# Fitting a nanobody to a DUF1259 protein

The nanobody covers a surface made of two helical stretches and a short loop on its target, a DUF1259 domain-containing protein from Shouchella. Hydrophobic side chains lie there among polar and charged ones.

Target sequence: MATFYSVCEQAGLVFGQKSKRKNGVCSIEIPRNLHATIQGRPTKASLHIEVTFEALDQNGMALNLAELVLLQEEVPVVVRGLAEQGVIVSAIHNHWLFTDPVLMYVHAQSVEAPVSFSQKINNALRYIAI

Starting nanobody: QVQLQESGGGLVQAGGSLRLSCAASGRSLSDYVVAWFRQTPGKEREFVAAILAKGGKKLYADSVKGRLTISRGNAKNTVSLQMNVLKPDDTAVYYCAALQFTRDTNTEYWGQGTQVTVSS

Numbering is sequential along each chain and follows no antibody scheme. Residues belong to the binder unless marked as the target's. All structures and binding outcomes are computed, and none has been tested experimentally. Each step is compared with the baseline, the best design so far.

## L99F

Leu99 in CDR3 only grazes target Leu13. Is L99F worth synthesizing for tighter binding?

Yes, the prediction favors it, and it enters the baseline. Phe99 packs against target Gln10 and Leu13, probably because its broad ring covers helix surface that leucine could hardly reach.

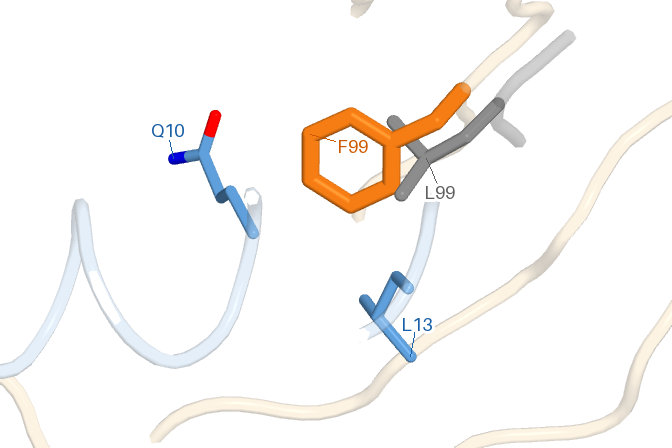
L99F beside target Gln10 and Leu13, with the old side chain gray, the new one orange and target residues blue. Here and below, any dashes link polar atoms that lie close in one sampled model; the text counts only contacts that most of the models share.

## D104N

Asp104 in CDR3 has no lasting contact with the target. Suppose D104N were present: would the nanobody become a poorer binder?

No, it is predicted to be about as good, and the baseline stays. Asn104 also makes no steady contact, suggesting that this charge matters little. At target Tyr5, a hydrogen bond from the Phe47 backbone appears while packing by Glu44 disappears.

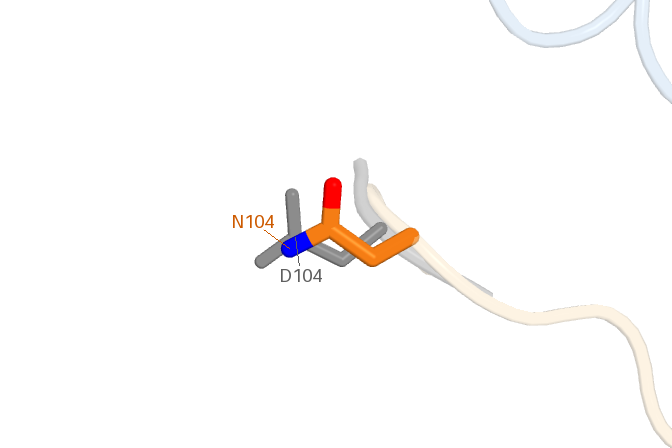
D104N, with no target residue near enough to draw.

## R103G

Arg103 in CDR3 rests against target Asn123 and hydrogen-bonds to it through the binder's backbone. What would you anticipate from R103G?

A decline in predicted binding, so Arg103 stays. Gly103 merely brushes target Gln119, while Glu44 loses target Thr3 and Leu59 loses target Lys18. In this baseline, removing the side chain seems to loosen the fit beyond the loop itself.

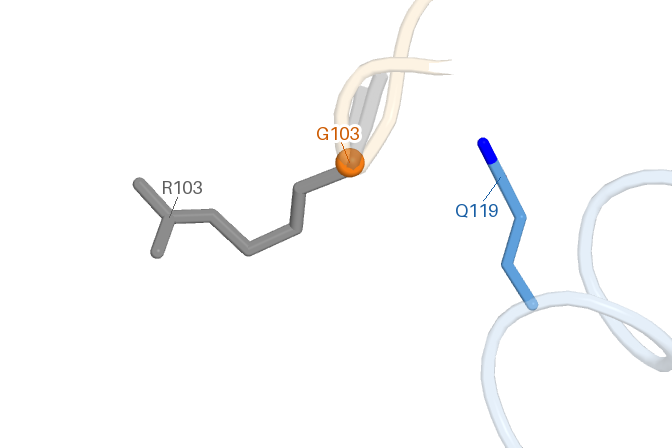
R103G near target Gln119, with the old binder laid onto the new pose.

## A35Y and T105R

Ala35 in CDR1 lightly touches target Leu13, and the backbone of Thr105 in CDR3 hydrogen-bonds to target Gln119. True or false: A35Y with T105R would boost affinity.

False; predicted affinity falls steeply, and both are discarded. The variant has no reliable modeled placement. Tyrosine may crowd a space sized for alanine, but arginine could also be responsible.

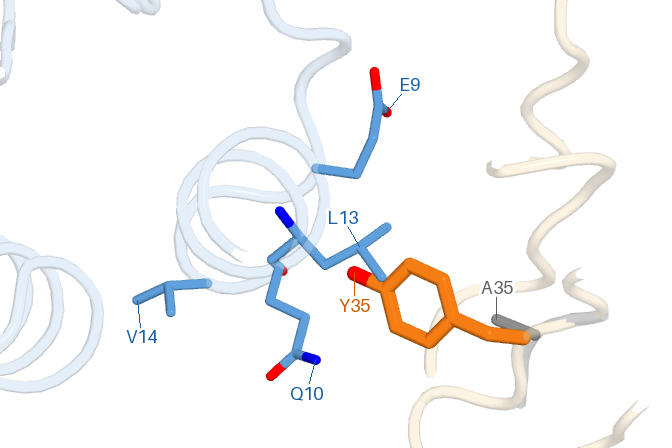
A35Y laid onto the earlier pose, near target Glu9, Gln10, Leu13 and Val14.

## A53P and Q100L

Neither Ala53 in CDR2 nor Gln100 in CDR3 steadily contacts the target. Is a variant with A53P and Q100L worth making?

Likely yes: modeled binding improves, and both join the baseline. Neither new residue holds a target contact, and Arg103 now lies near the similarly charged target Arg126, so the contacts do not explain the gain. Proline might stiffen CDR2, but neither substitution is tested alone.

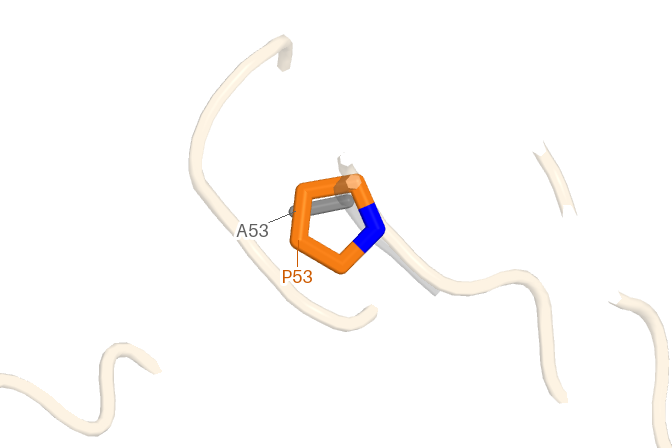
A53P, with no target residue close enough to show.

## G55N and N106H

Gly55 in CDR2 has no steady partner, while Asn106 in CDR3 skims target Val115 and Gln119. With G55N and N106H present, would binding be poorer?

No, it is predicted to be better, and both carry forward. His106 hydrogen-bonds to target Gln10 and packs against target Val115, while Asn55 remains unengaged. Phe101 also reaches target Val115, and the Phe47 backbone bonds to target Tyr5. Histidine's polar ring plausibly suits this mixed surface, though Asn55 may contribute indirectly.

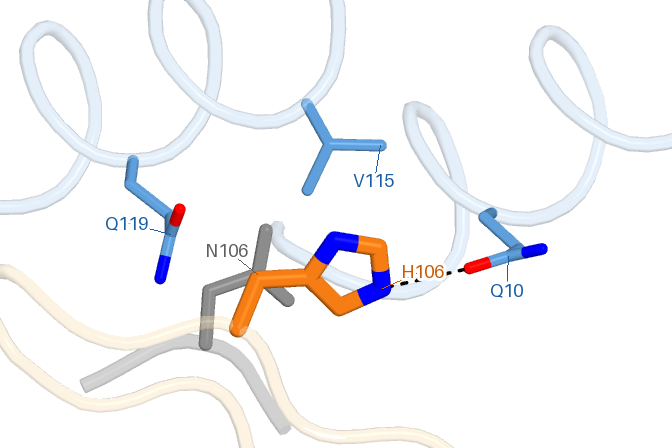
N106H with target Gln10, Val115 and Gln119.

## L59K and R103M

Leu59 in CDR2 lies against target Gly16 and Gln17, and Arg103 holds target Asn123. What would you expect from L59K with R103M?

A large predicted decline, so neither is kept. Lys59 hydrogen-bonds to the backbone of target Gly16, but Lys57 loses its bond there, and the Tyr60 backbone releases target Lys18. Met103 packs against target Asn123 without the backbone bond. These losses may outweigh the gains, which include Ala50 meeting target Leu13.

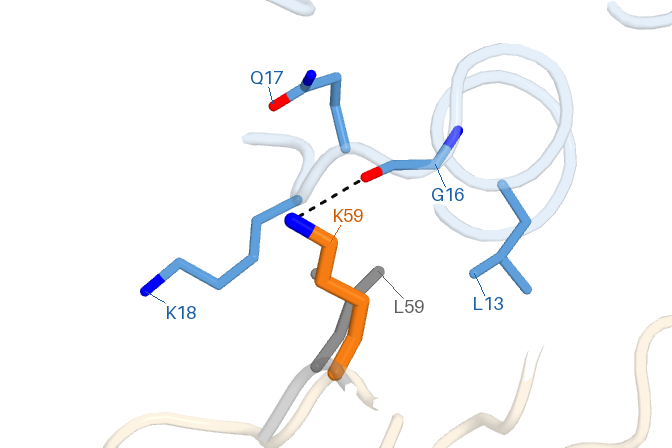
L59K among target Leu13, Gly16, Gln17 and Lys18.

## L52V and F101G

Leu52 in CDR2 touches target Gly16, and Phe101 in CDR3 covers target Leu13, Val14 and Val115. True or false: L52V with F101G would raise affinity.

False; computed affinity drops sharply, and the baseline stands. No dependable bound arrangement emerges. Losing a ring that bridges both helices is a likely cause, although this step cannot separate the two substitutions.

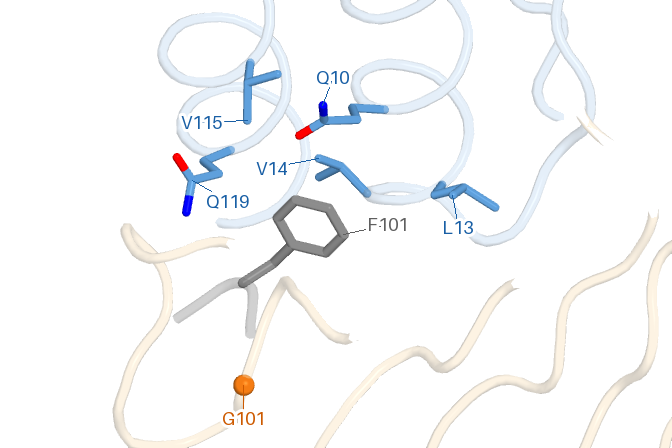
F101G laid onto the earlier pose, with target Gln10, Leu13, Val14, Val115 and Gln119.

## L52M and R103G

Leu52 sits against target Gly16, while Arg103 contacts target Asn123 near target Arg126. Does L52M with R103G merit synthesis for tighter binding?

Probably not; predicted binding looks unchanged, and neither is adopted. Met52 keeps leucine's contact, and the Gly103 backbone bonds to target Gln119 and Asn123. Backbone bonds from Phe47 to target Tyr5 and from Thr102 to target Gln119 vanish. Glycine may be tolerated this time because its backbone stays engaged, or methionine may compensate.

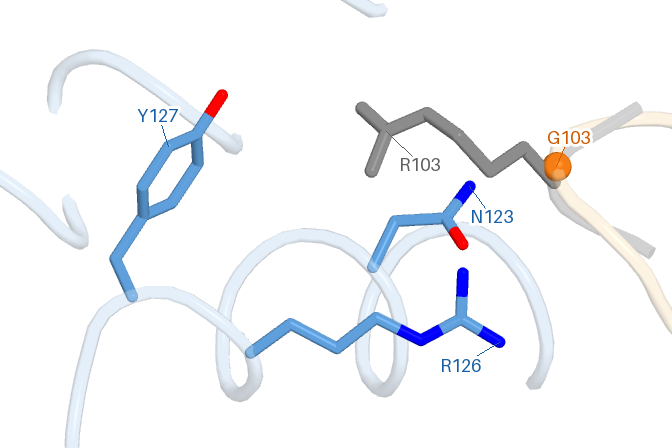
R103G near target Asn123, Arg126 and Tyr127.

## F99Y and H106F

Phe99 packs against target Gln10 and Leu13, and His106 links target Gln10 and Val115. Suppose F99Y and H106F were present: would the binder be poorer?

Yes, poorer by prediction, so both are dropped. The new rings keep the packing, but Phe106 cannot supply histidine's hydrogen bond to target Gln10. That loss is a plausible cause, though the hydroxyl of Tyr99 could also carry a cost.

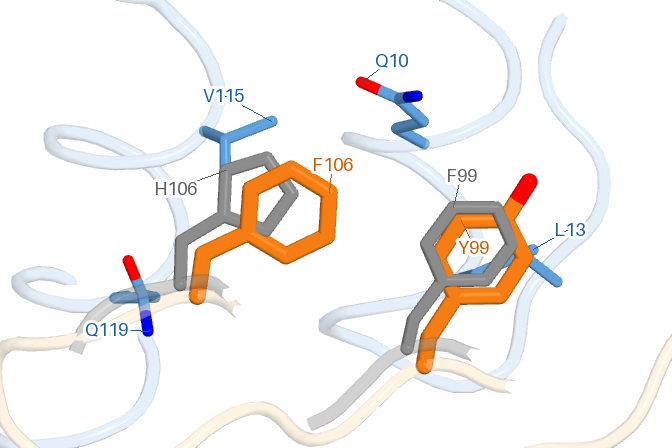
H106F and F99Y with target Gln10, Leu13, Val115 and Gln119.

## H106Y

His106 bonds to target Gln10 and leans on target Val115. If you tried H106Y alone, what would you anticipate?

Modeled binding declines, and His106 remains. Tyr106 still meets target Val115 but lacks the hydrogen bond. Its hydroxyl lies farther out than histidine's nitrogens, so the placement of the polar group probably matters.

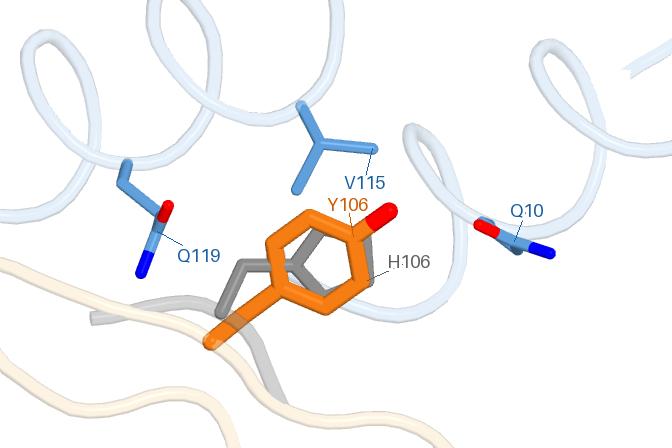
H106Y beside target Gln10, Val115 and Gln119.

## T107L

Thr107 in CDR3 makes no persistent target contact. True or false: T107L would increase affinity.

True, predicted affinity rises, and Leu107 joins the baseline. It has no steady contact either, but Phe101 now packs against target Gln10, and Glu44 against target Tyr5. The benefit seems indirect, perhaps through a change in how CDR3 settles.

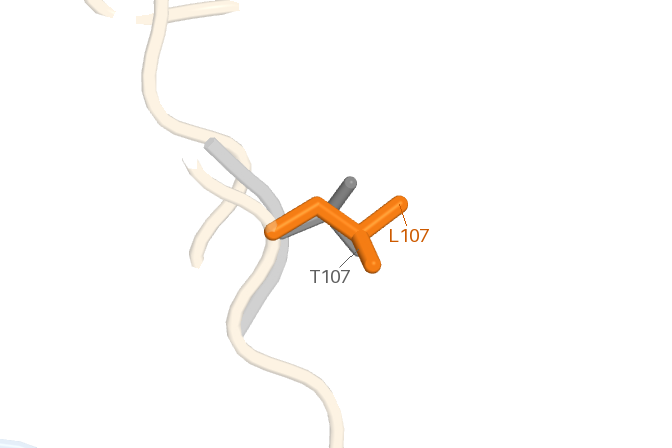
T107L, with no target residue within drawing range.

## F99M

The Phe99 ring lies on target Gln10 and Leu13. Is F99M worth synthesizing if the goal is tighter binding?

No, it is expected to bind far worse, and Phe99 stays. Met99 touches the same residues, but Phe101 loses target Gln10. A flexible chain may support the neighboring packing less well than a rigid ring, though the contacts hardly account for so large a drop.

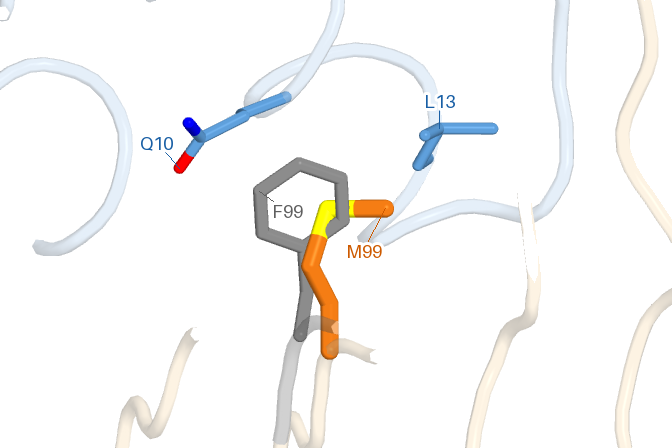
F99M against target Gln10 and Leu13.

## V33Y

Val33 in CDR1 packs against target Leu13. Would V33Y make the nanobody a poorer binder?

Yes, the prediction is poorer, and the substitution is set aside. Tyr33 retains that contact, but Leu52 comes away from target Gly16. The larger side chain may displace nearby CDR2.

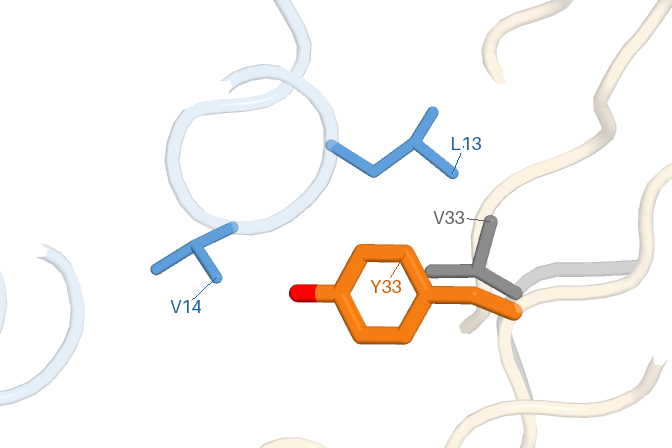
V33Y near target Leu13 and Val14.

## R103G and H106L

Arg103 engages target Asn123, and His106 contacts target Gln10 and Val115. What outcome would you anticipate from R103G with H106L?

A steep decline in computed binding, leaving the baseline unchanged. The Gly103 backbone bonds to target Gln119 in place of Asn123, and Leu106 keeps only target Val115. Phe101 trades target Gln10 for Gln119. Losing hold of both helices probably hurts, but each substitution's share is unknown.

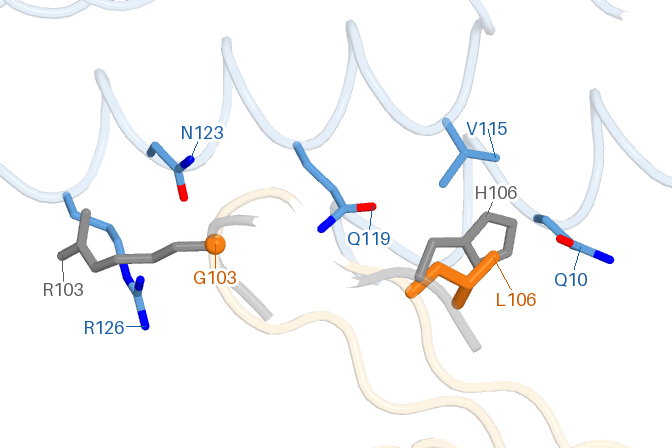
R103G and H106L with target Gln10, Val115, Gln119, Asn123 and Arg126.

## V33I

Val33 rests on target Leu13, and isoleucine would add one carbon. True or false: V33I would boost affinity.

False; modeled affinity goes down, so Val33 is retained. Ile33 still touches target Leu13, while Phe101 loses target Gln10. Together with V33Y, this suggests little room for extra bulk.

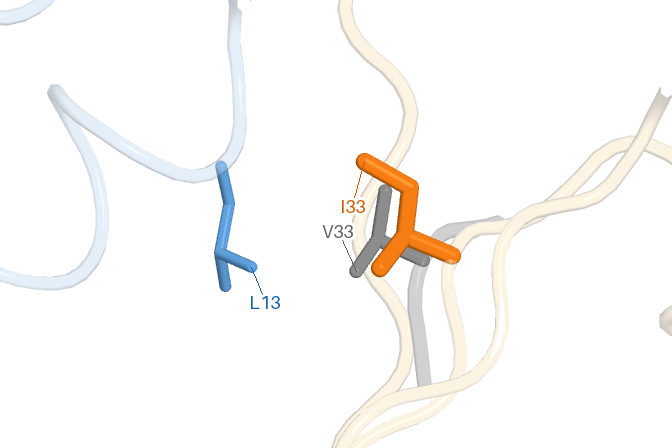
V33I beside target Leu13.

## F101S

Phe101 spans target Gln10, Leu13, Val14 and Val115. Is F101S worth making for tighter binding?

No, it is predicted to bind far worse, and Phe101 stays. The variant cannot be placed on the target with confidence. Small, polar serine presumably leaves the hydrophobic patch uncovered, as glycine would have in the earlier pair.

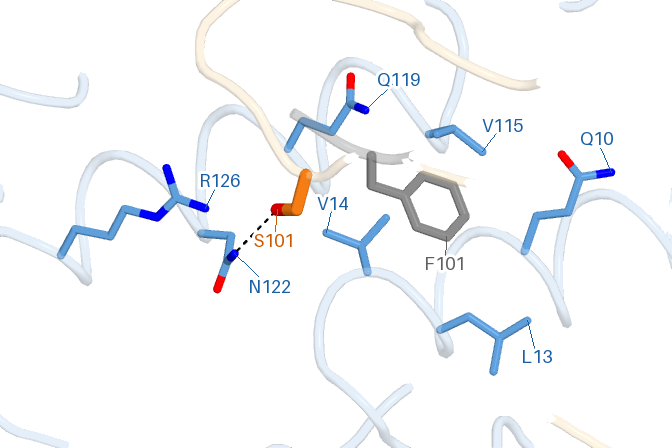
F101S with target Gln10, Leu13, Val14, Val115, Gln119, Asn122 and Arg126.

## F99T and R103Q

Phe99 covers target Gln10 and Leu13, while Arg103 packs against and bonds to target Asn123. Suppose F99T and R103Q were present: would binding be poorer?

Yes, much poorer by prediction, and neither is kept. Thr99 only grazes target Gln10, which Phe101 no longer packs against, although Leu59 gains target Gly16. Gln103 preserves both contacts with target Asn123, so the missing ring is the likelier cause, though it is not isolated here.

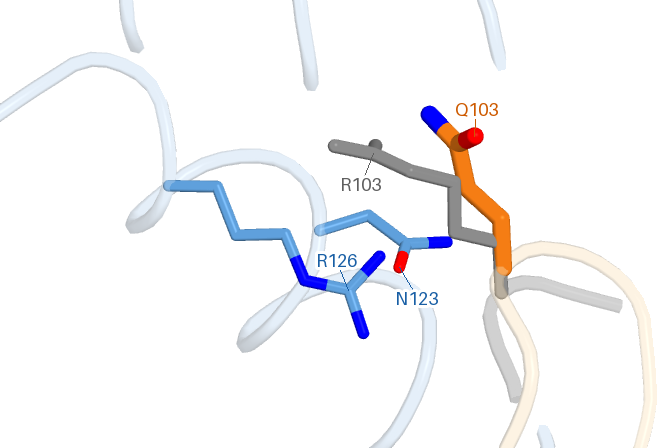
R103Q near target Asn123 and Arg126.

## The design with A53P, G55N, L99F, Q100L, N106H and T107L

The best design is the baseline established by T107L. Its modeled interface is confident, and it is predicted to bind far better than the starting nanobody.

Final sequence: QVQLQESGGGLVQAGGSLRLSCAASGRSLSDYVVAWFRQTPGKEREFVAAILPKNGKKLYADSVKGRLTISRGNAKNTVSLQMNVLKPDDTAVYYCAAFLFTRDTHLEYWGQGTQVTVSS

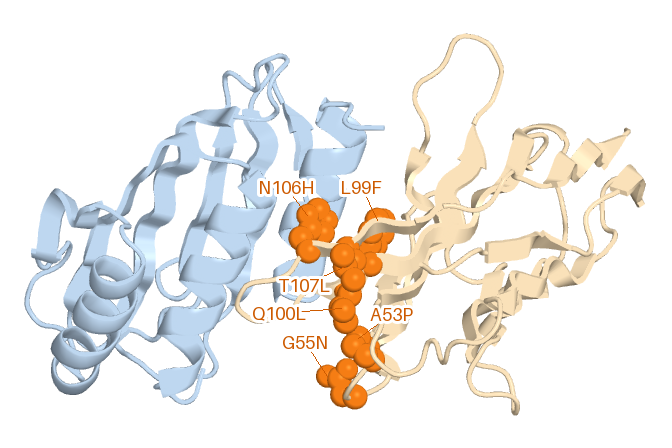
The final complex, with the target pale blue, the binder pale orange and side chains that differ from the start as orange spheres.

## What this target wants

The predictions favor phenylalanines at binder positions 99 and 101, together covering target Gln10, Leu13, Val14 and Val115. Beside them, they favor compact Val33 and His106, whose ring both packs and hydrogen-bonds. Leu107 and the pair Pro53 and Leu100 appear to help without steady target contacts.

Polar contacts surround this center in the model. The backbones of Thr102, Arg103 and Thr105 bond to target Gln119 or Asn123, and at position 103 backbone placement may matter more than charge. On the target loop, Lys57 bonds to target Gly16, while Leu59, the Tyr60 backbone and an Asp62 salt bridge hold target Lys18. Framework residues Phe37, Glu44 and Phe47 cover target Tyr5 and Glu9.

The predictions argue against removing either central ring, enlarging position 33, giving up the hydrogen bond at 106, or disturbing the backbone hydrogen bonds around the rim.